# Swapping side chains in a nanobody against a Stage 0 sporulation protein A homolog

Our target was the Stage 0 sporulation protein A homolog from Eubacteriales.

Target sequence: MKKRDILIIDDDVDLASITKELLEDYKYFVEWASSAEKAYDMMLDTNYKLIVLDINLPGDSGFDFCRELRKTCTVPIIFVSSRTSETDRITGLDLGADDYLPKPYSLQELLSRIKANLRRAYGFLEGQSNYIFKDLMVDVASRRVTLKELEIPLALREFDLLKYMIEHKDTALSKEKILSEVWGSYSQVEPSTVAVHIRWLREKLEENPSKPERLKTVWGVGYIFDSK

Starting nanobody, numbered sequentially along the chain: QVQLQESGGGLVQPGGSLRLSCAASGTDEVIEAMGWYRQAPGKERELVASIRKNGKARYAESVEGRFTISRDNVKNTLYLQMNSLKPEDTAMYYCRDYFTNSWGQGTQVTVSS

This is the structural model for those sequences.
């Protein structure tokens, strides 16, 4: 299964393409689909963390898509629409959408709602997995990291990398395996991207990034999260 | 409410040039992304070029190298410099604000001998 952050579903392909570019400036992996049918096809082989869904789709409406998806899936959904009546907003939320964003909106408003819905959805998932390693705390459900009780902001891929290594603590992981599991199979991202993200994590989490005590290099193999 | 007004269309010979303008009003904020579209008789409206407020531009293949999109963020005005015009560029040209989905009324460009 491929892993991506955001799926945009909107028959306005030019708006979808521009929105994808703008969100990628904020380090999200974004794809878009021009129809509900195409979105379903893409979701067969790709896991998305959040959906931005236009209510006005050709054929079946975005409401219909949300209704059908909610039979089997809990991925956060933000409706986007020029339909701004209280009735339409209530209808979307009653069908299981997580948020409603009326047009016109700013990019910053969209980003704020994306961040809020990612935090709300994944901070309240089942399995209260807290990892504590000395003064480092990682709350997987809420996607929060604290060091010496101070919250450390991580980008989505930085958190996903840290989470994967913690889940495989004290096990050496090759760059190729890390790339495949965190960025997905068939990614055009080079293994050097793993090294860059390890360096960014060290800068945020290690007392001395040059002499890491947590995120160590295993010569000839890759990287290890040392849990002691 | 964002309102868009195009201007600069007209009749021009093949190989000629025109400069289209689109003035935006009804907002004090710099528009995040704008674009030019065109629609020829009997055809669907198609993207010609788009530009973000940071200046990053995109072009349809049919116009790349011939057209230049630009914008003035202080005036909230969008431009399209059209060079080396061909009869196939004949169309009504529309300005768009992407996030408000606002459209202008259009300005006609006619390329004929």
């Amino acid at each position: 299964m491929k892993k991506r952050d955001i799926l945009i579903i909107d028959d306005d392909v030019d708006l979808a393409s521009i929105t994808k570019e703008l969100l990628e400036d904020y380090k999200y992996f974004v794809e878009w689909a021009s129809s509900a049918e195409k979105a379903y096809d893409m979701m067969l082989d790709t896991n998305y963390k959040l959906i931005v869904l236009d209510i006005n789709l050709p054929g079946d409406s975005g409401f219909d898509f949300c209704r059908e998806l909610r039979k089997t899936c809990t991925v956060p959904i933000i409706f986007v629409s020029s339909r701004t009546s209280e009735t339409d907003r209530i209808t979307g939320l009653d069908l299981g959408a997580d948020d409603y964003l009326p047009k016109p909106y700013s990019l910053q408003e969209l980003l704020s709602r994306i961040k809020a819905n990612l935090r709300r959805a994944y901070g309240f998932l089942e399995g209260q997995s807290n990892y504590i390693f000395k003064d480092l705390m990682v709350d997987v459900a809420s996607r929060r990291v604290t060091l010496k009780e101070l919250e450390i902001p991580l980008a989505l891929r930085e958190f996903d990398l840290l989470k994967y290594m913690i889940e495989h603590k004290d096990t050496a992981l090759s760059k190729e395996k890390i790339l495949s599991e965190v960025w997905g199979s068939y990614s055009q991202v080079e293994p050097s991207t793993v090294a860059v993200h390890i360096r960014w994590l060290r800068e945020k989490l290690e007392e001395n990034p040059s002499k890491p005590e947590r995120l160590k290099t295993v010569w000839g193999v890759g990287y290890i999260f040392d849990s002691k | 409410q964002v309102q868009l007004q195009e201007s600069g269309g007209g009749l021009v010979q093949p190989g000629g040039s025109l400069r289209l303008s689109c003035a935006a009003s009804g907002t004090d904020e710099v528009i995040e992304a704008m674009g030019w579209y065109r629609q020829a008789p009997g055809k669907e409206r198609e993207l010609v070029a788009s530009i973000r407020k940071n200046g990053k531009a995109r072009y349809a293949e049919s116009v790349e190298g011939r057209f230049t999109i630009s914008r003035d963020n202080v005036k909230n005005t969008l431009y399209l410099q059209m060079n080396s015009l061909k009869p196939e560029d004949t169309a009504m040209y529309y300005c768009r604000d992407y996030f408000t989905n606002s459209w202008g009324q259009g300005t006609q460009v006619t390329v004929s001998s």

The structures here were computed, not measured, so please take every effect on binding as a prediction.

## 1. K56R

Introducing K56R in the binder's CDR2 loop was predicted to leave binding essentially intact. Lys56 had formed a salt bridge with target Glu21, whereas arginine only grazed that residue. The bridge was apparently dispensable, and the starting design remained the incumbent, our best so far.

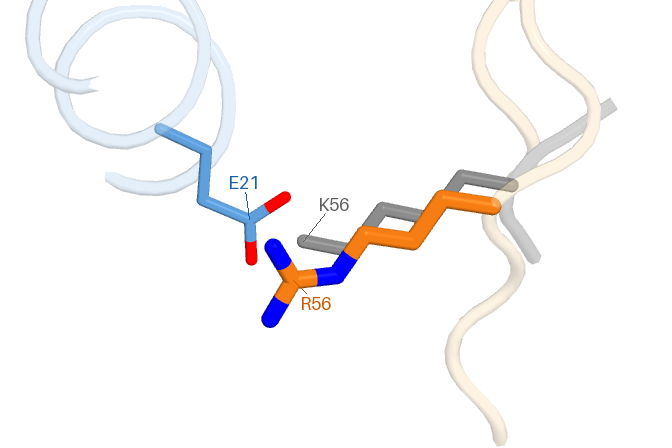
K56R beside target Glu21, with the old side chain gray, the new one orange and target residues blue. The close-ups each come from a single predicted structure, whose polar contacts are dashed; the discussion ignores those that don't recur across predictions.

## 2. R96I

When the binder underwent R96I in CDR3, its complex was expected to form less readily. Arg96 had made a salt bridge with Asp12 in a target loop, which uncharged isoleucine cannot do. That loss was a plausible cause, though the mutant could not be placed reliably on the target. Arg96 stayed.

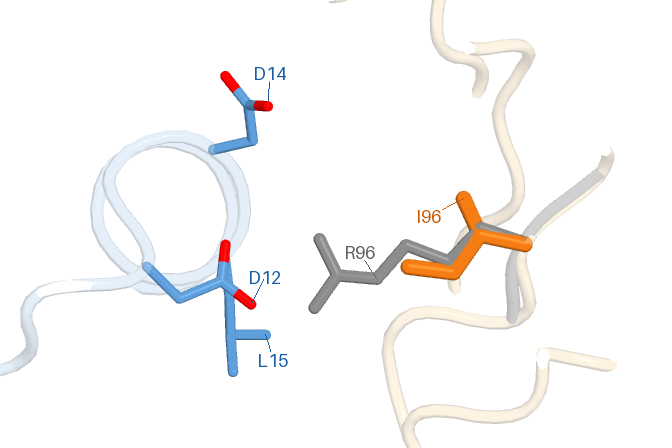
R96I laid onto the earlier design's pose, with target Asp12, Asp14 and Leu15.

## 3. F99I

In this binder, the CDR3 swap F99I reduced predicted binding. Phe99 had rested against target Leu15, Leu22 and Tyr105. With isoleucine the pose shifted: the new residue met target Leu22, Leu107 and Gln108, making backbone hydrogen bonds with the last two.

Meanwhile, binder Tyr37 lost its hydrogen bond to target Asp14, binder Arg96 lost its salt bridge, and binder Glu32 approached the like-charged target Asp25. The new contacts apparently could not repay those costs, and the incumbent stood.

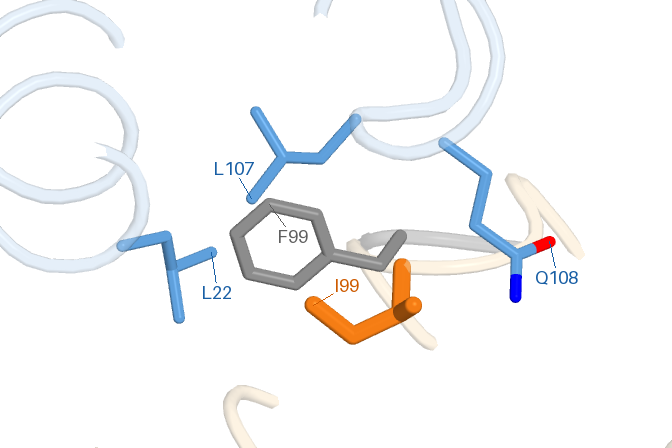
F99I with target Leu22, Leu107 and Gln108, the old binder laid onto the new pose.

## 4. S50R

Once S50R was introduced in CDR2, the nanobody became a tighter binder in the prediction. Little Ser50 had scarcely reached target Ile18. Arginine lay against it, formed a salt bridge with target Glu21 and hydrogen-bonded to target Ser17, while binder Arg58 gave up its own bond to that serine.

A long side chain with a positive tip probably suited this spot, where a hydrophobic residue and an acid sit one helical turn apart. This mutant became the incumbent.

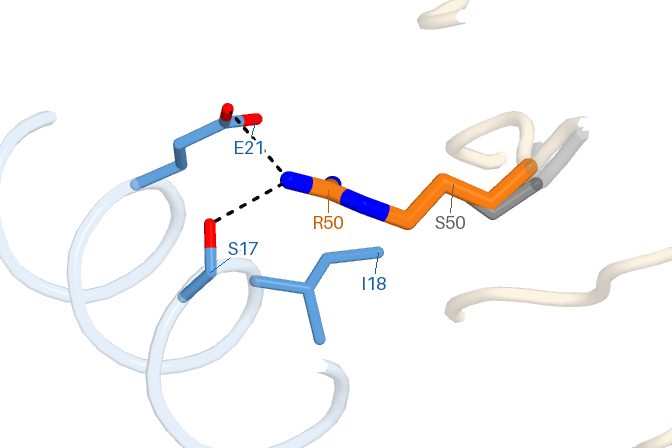
S50R with target Ser17, Ile18 and Glu21.

## 5. Y98F

With Y98F made in CDR3, the binder was predicted to bind better. Both rings touched target Asp14, Leu15 and Ile18. Elsewhere, binder Phe99 picked up target Leu107, and binder Arg58 lost its packing against target Glu21.

Those contacts offered no clear explanation. Perhaps tyrosine's hydroxyl had been costly to bury without a good hydrogen-bond partner. Phe98 joined Arg50 in the incumbent.

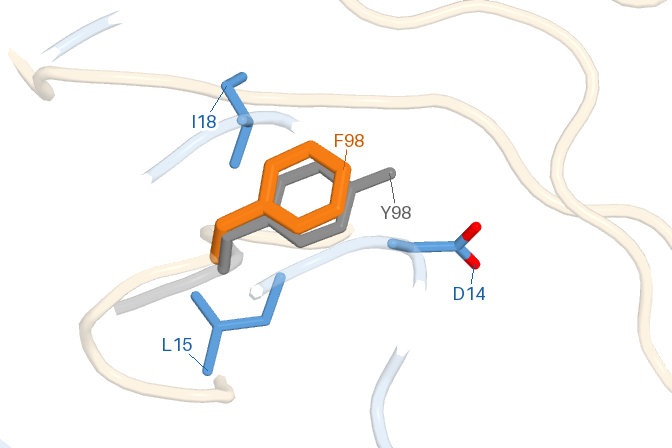
Y98F with target Asp14, Leu15 and Ile18.

## 6. R52F

Where R52F was made in CDR2, computed affinity was roughly preserved. Arg52 had leaned on target Ile18 and Leu22 and formed a salt bridge with Asp25. Phenylalanine kept both hydrophobic partners and added target Glu21, but lost the bridge.

Binder Lys56 gained a salt bridge to that glutamate, while binder Glu32, Ala33 and Arg50 each shed a contact. Gains and losses seemed to cancel, and the incumbent was unchanged.

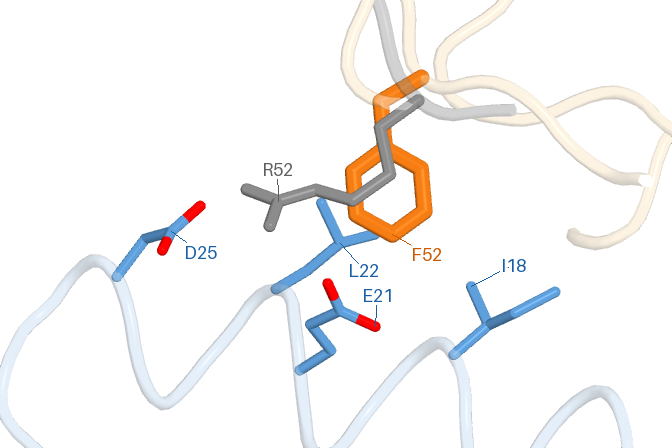
R52F with target Ile18, Glu21, Leu22 and Asp25.

## 7. K56R

Introducing K56R, now alongside Arg50 and Phe98, again left predicted binding about the same. Here Lys56 had only brushed target Asp25. Arginine settled against target Glu21 without a salt bridge, and binder Phe99 lost touch with target Leu107. The swap was not kept.

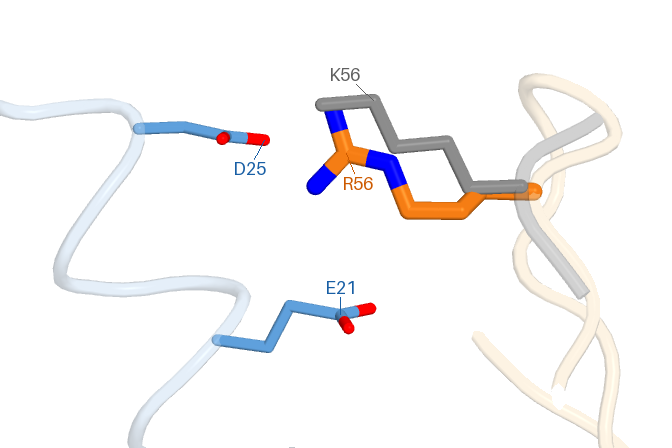
K56R with target Glu21 and Asp25.

## 8. F98I

When the binder underwent F98I, its complex was predicted to form far less readily. The ring had spanned target Asp14, Leu15 and Ile18, but isoleucine reached only Leu15. A new salt bridge from binder Arg96 to target Asp14 did not compensate. This position seemed to need a ring's breadth as well as hydrophobicity, and Phe98 stayed.

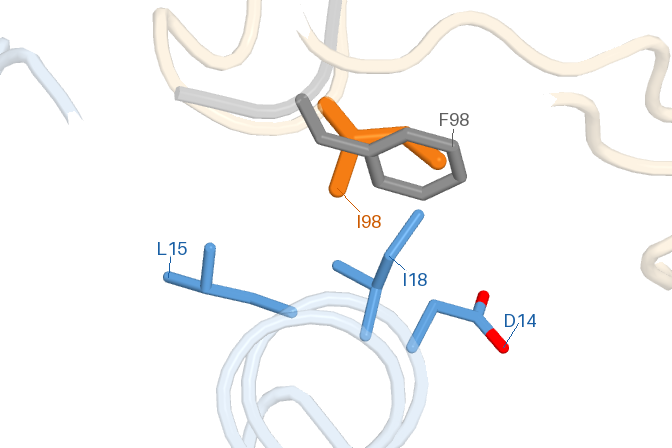
F98I with target Asp14, Leu15 and Ile18.

## 9. R50H, R58H and F99D

In this binder, R50H, R58H and F99D together reduced modelled binding. In CDR2, both arginines had formed salt bridges with target Glu21. His50 retained only its contact with target Ile18, and His58 offered the glutamate a hydrogen bond.

In CDR3, Asp99 touched target Ser106 and bonded to its backbone, abandoning the ring's patch of target Leu15, Thr19, Leu22, Tyr105 and Leu107. Charge pairing and hydrophobic contact fell together, so we cannot blame any single swap. The incumbent held.

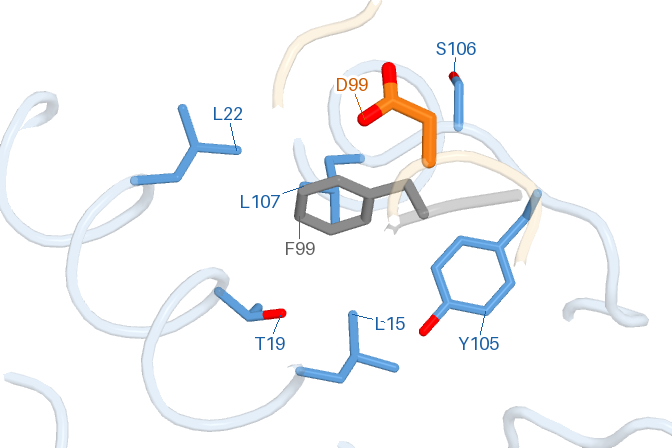
F99D with target Leu15, Thr19, Leu22, Tyr105, Ser106 and Leu107.

## 10. A33L

Once A33L was introduced in CDR1, the nanobody was predicted to be a far weaker binder. Ala33 had sat against target Ile18, and the mutant gave no trustworthy pose. Leucine may have been too bulky for a space that suited a methyl group. Alanine was retained.

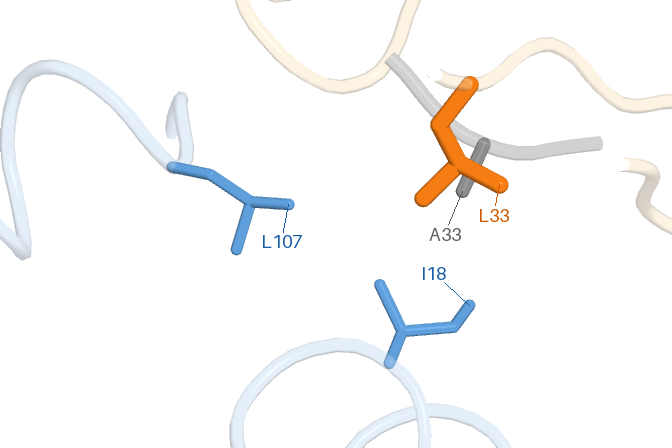
A33L with target Ile18 and Leu107.

## 11. E32W

With E32W made in CDR1, the binder was expected to bind much worse. Glu32 had lain against target Leu22 and Leu107, while tryptophan touched Leu107 and Gln108. That modest exchange hardly explained so large a drop, though losing a flexible, charged side chain may have mattered. The swap was dropped.

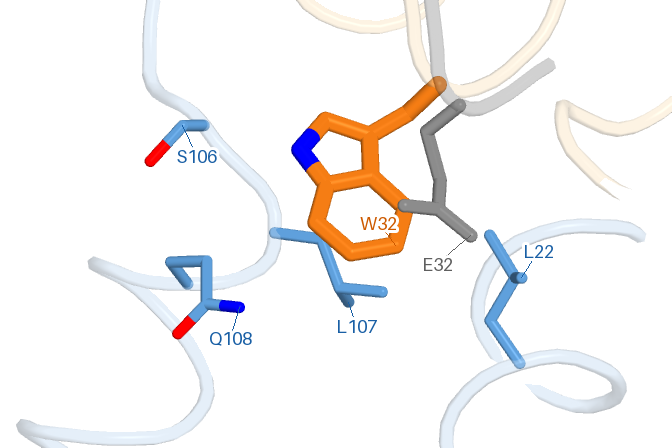
E32W with target Leu22, Ser106, Leu107 and Gln108.

## 12. N54T

Where N54T was made in CDR2, predicted affinity held about level. Asn54 had only skimmed target Asp25, and threonine found no lasting partner, suggesting a peripheral position. Binder Phe99 lost target Leu107 at no evident cost. The incumbent remained.

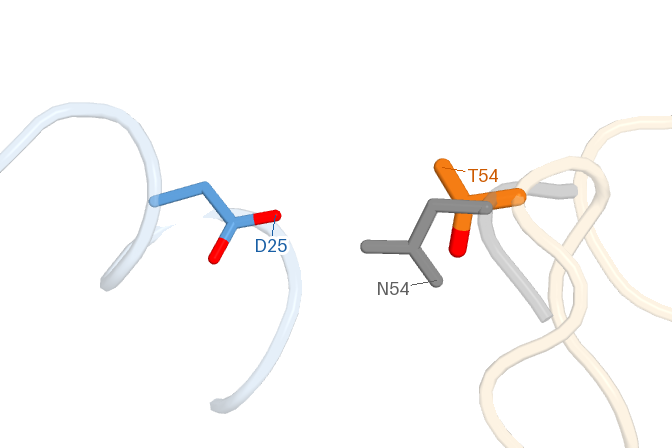
N54T with target Asp25.

## 13. E32L, R52H and F99S

Introducing E32L, R52H and F99S, one in each CDR, was predicted to lower binding sharply. All three original residues had touched target Leu22; binder Arg52 had also paired with target Asp25, and binder Phe99 had covered a broad hydrophobic patch. Stripping that patch of its ring could well have hurt, but the mutant's placement was too uncertain to read new contacts, and the swaps' effects could not be separated. None was kept.

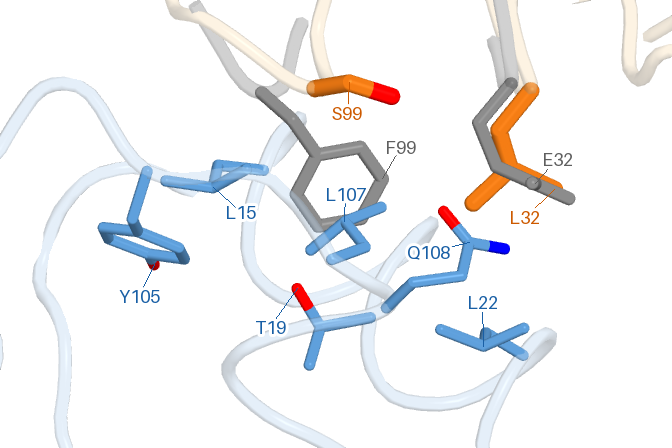
F99S and E32L with target Leu15, Thr19, Leu22, Tyr105, Leu107 and Gln108.

## 14. R52F, N54S and K56R

When the binder underwent R52F, N54S and K56R, all in CDR2, its complex was predicted to form more readily. Phe52 covered target Ile18, Glu21 and Leu22, while Arg56 took over the salt bridge to target Asp25 that Arg52 had held. Ser54, replacing a marginal contact, had no stable partner. Binder Arg58 regained packing on target Glu21, and binder Glu32, Ala33 and Arg50 each lost a contact.

Recall that R52F and K56R had each been about neutral alone. Together they may have divided the work, one covering the helix and the other answering its charge, although a contribution from N54S cannot be excluded. All three entered the incumbent.

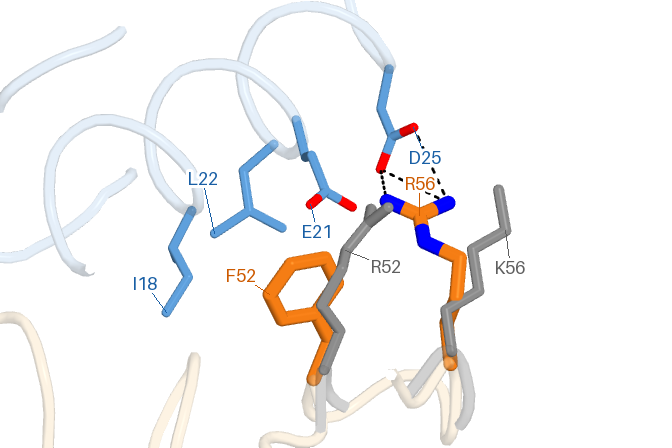
R52F and K56R with target Ile18, Glu21, Leu22 and Asp25.

## 15. E32L

In this binder, E32L alone greatly reduced predicted binding. Glu32 had by now touched only target Leu107, and leucine added Leu22. However, binder Phe99 traded target Leu107 for Ile18, and binder Arg58 lost its packing on target Glu21.

Again the contacts did not account for the size of the loss. With two hydrophobic replacements faring badly, glutamate's charge or polarity looked important, and Glu32 stayed.

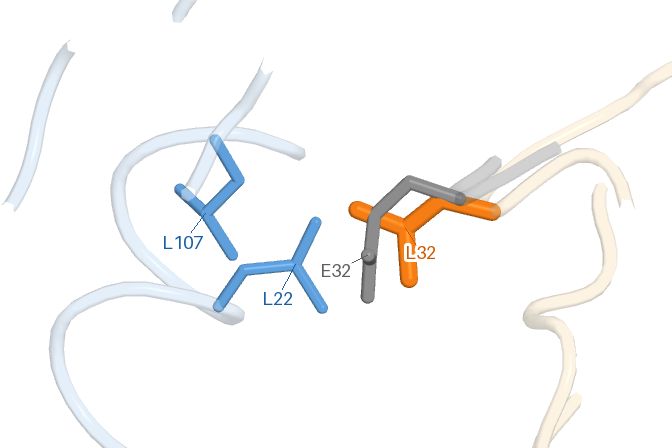
E32L with target Leu22 and Leu107.

## 16. F98V

Once F98V was introduced, the nanobody became a much weaker binder in the prediction. The incumbent's Phe98 had pressed on target Ile18, while the valine mutant had no dependable pose. As with isoleucine, a smaller, branched side chain probably could not fill the ring's place. The incumbent stood.

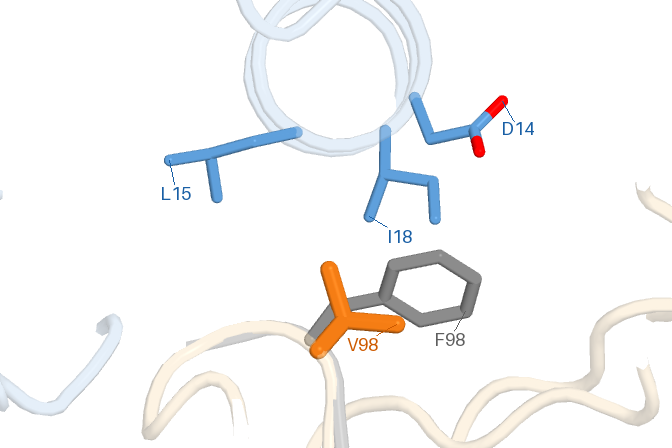
F98V with target Asp14, Leu15 and Ile18.

## What this target wanted from a binder

The best design overall was mutant 14, carrying S50R, R52F, N54S, K56R and Y98F. Its interface was confidently modelled, and it was predicted to bind far better than the start.

Final sequence: QVQLQESGGGLVQPGGSLRLSCAASGTDEVIEAMGWYRQAPGKERELVARIFKSGRARYAESVEGRFTISRDNVKNTLYLQMNSLKPEDTAMYYCRDFFTNSWGQGTQVTVSS

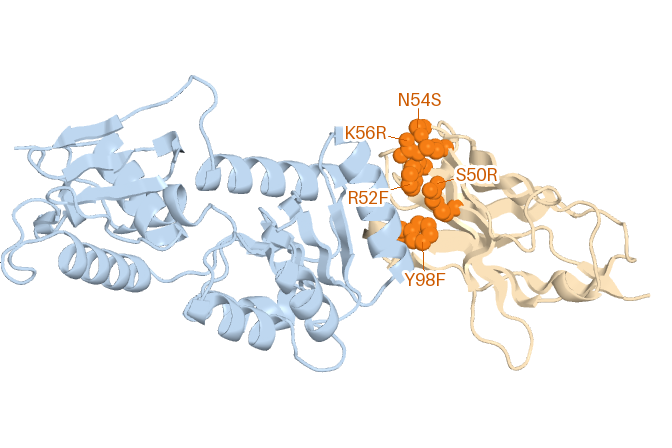
The whole final complex, with the target pale blue, the binder pale orange and side chains that differ from the start as orange spheres.

So what should we take home? The predictions favored aromatic rings over the target's hydrophobic surface: binder Phe98 on Ile18, and binder Phe99 across Leu15, Leu22, Tyr105 and Leu107. They also favored positive charges facing the target's acids, with binder Arg50 and Arg58 at Glu21, Arg56 at Asp25, and Arg96 at Asp12. A ring at binder position 52 came out ahead only in the combination that kept target Asp25 paired. The binder's framework residues Tyr37 and Leu47 met target Asp14, and its Thr100 met target Pro104, but those positions were never varied.

On the binder, the predictions argued against branched aliphatic replacements for the rings at 98 and 99, isoleucine for Arg96, extra bulk at Ala33 and hydrophobic substitutes for Glu32. Positions 52, 54 and 56 were more forgiving, and there, swaps that looked neutral alone were worth trying in combination.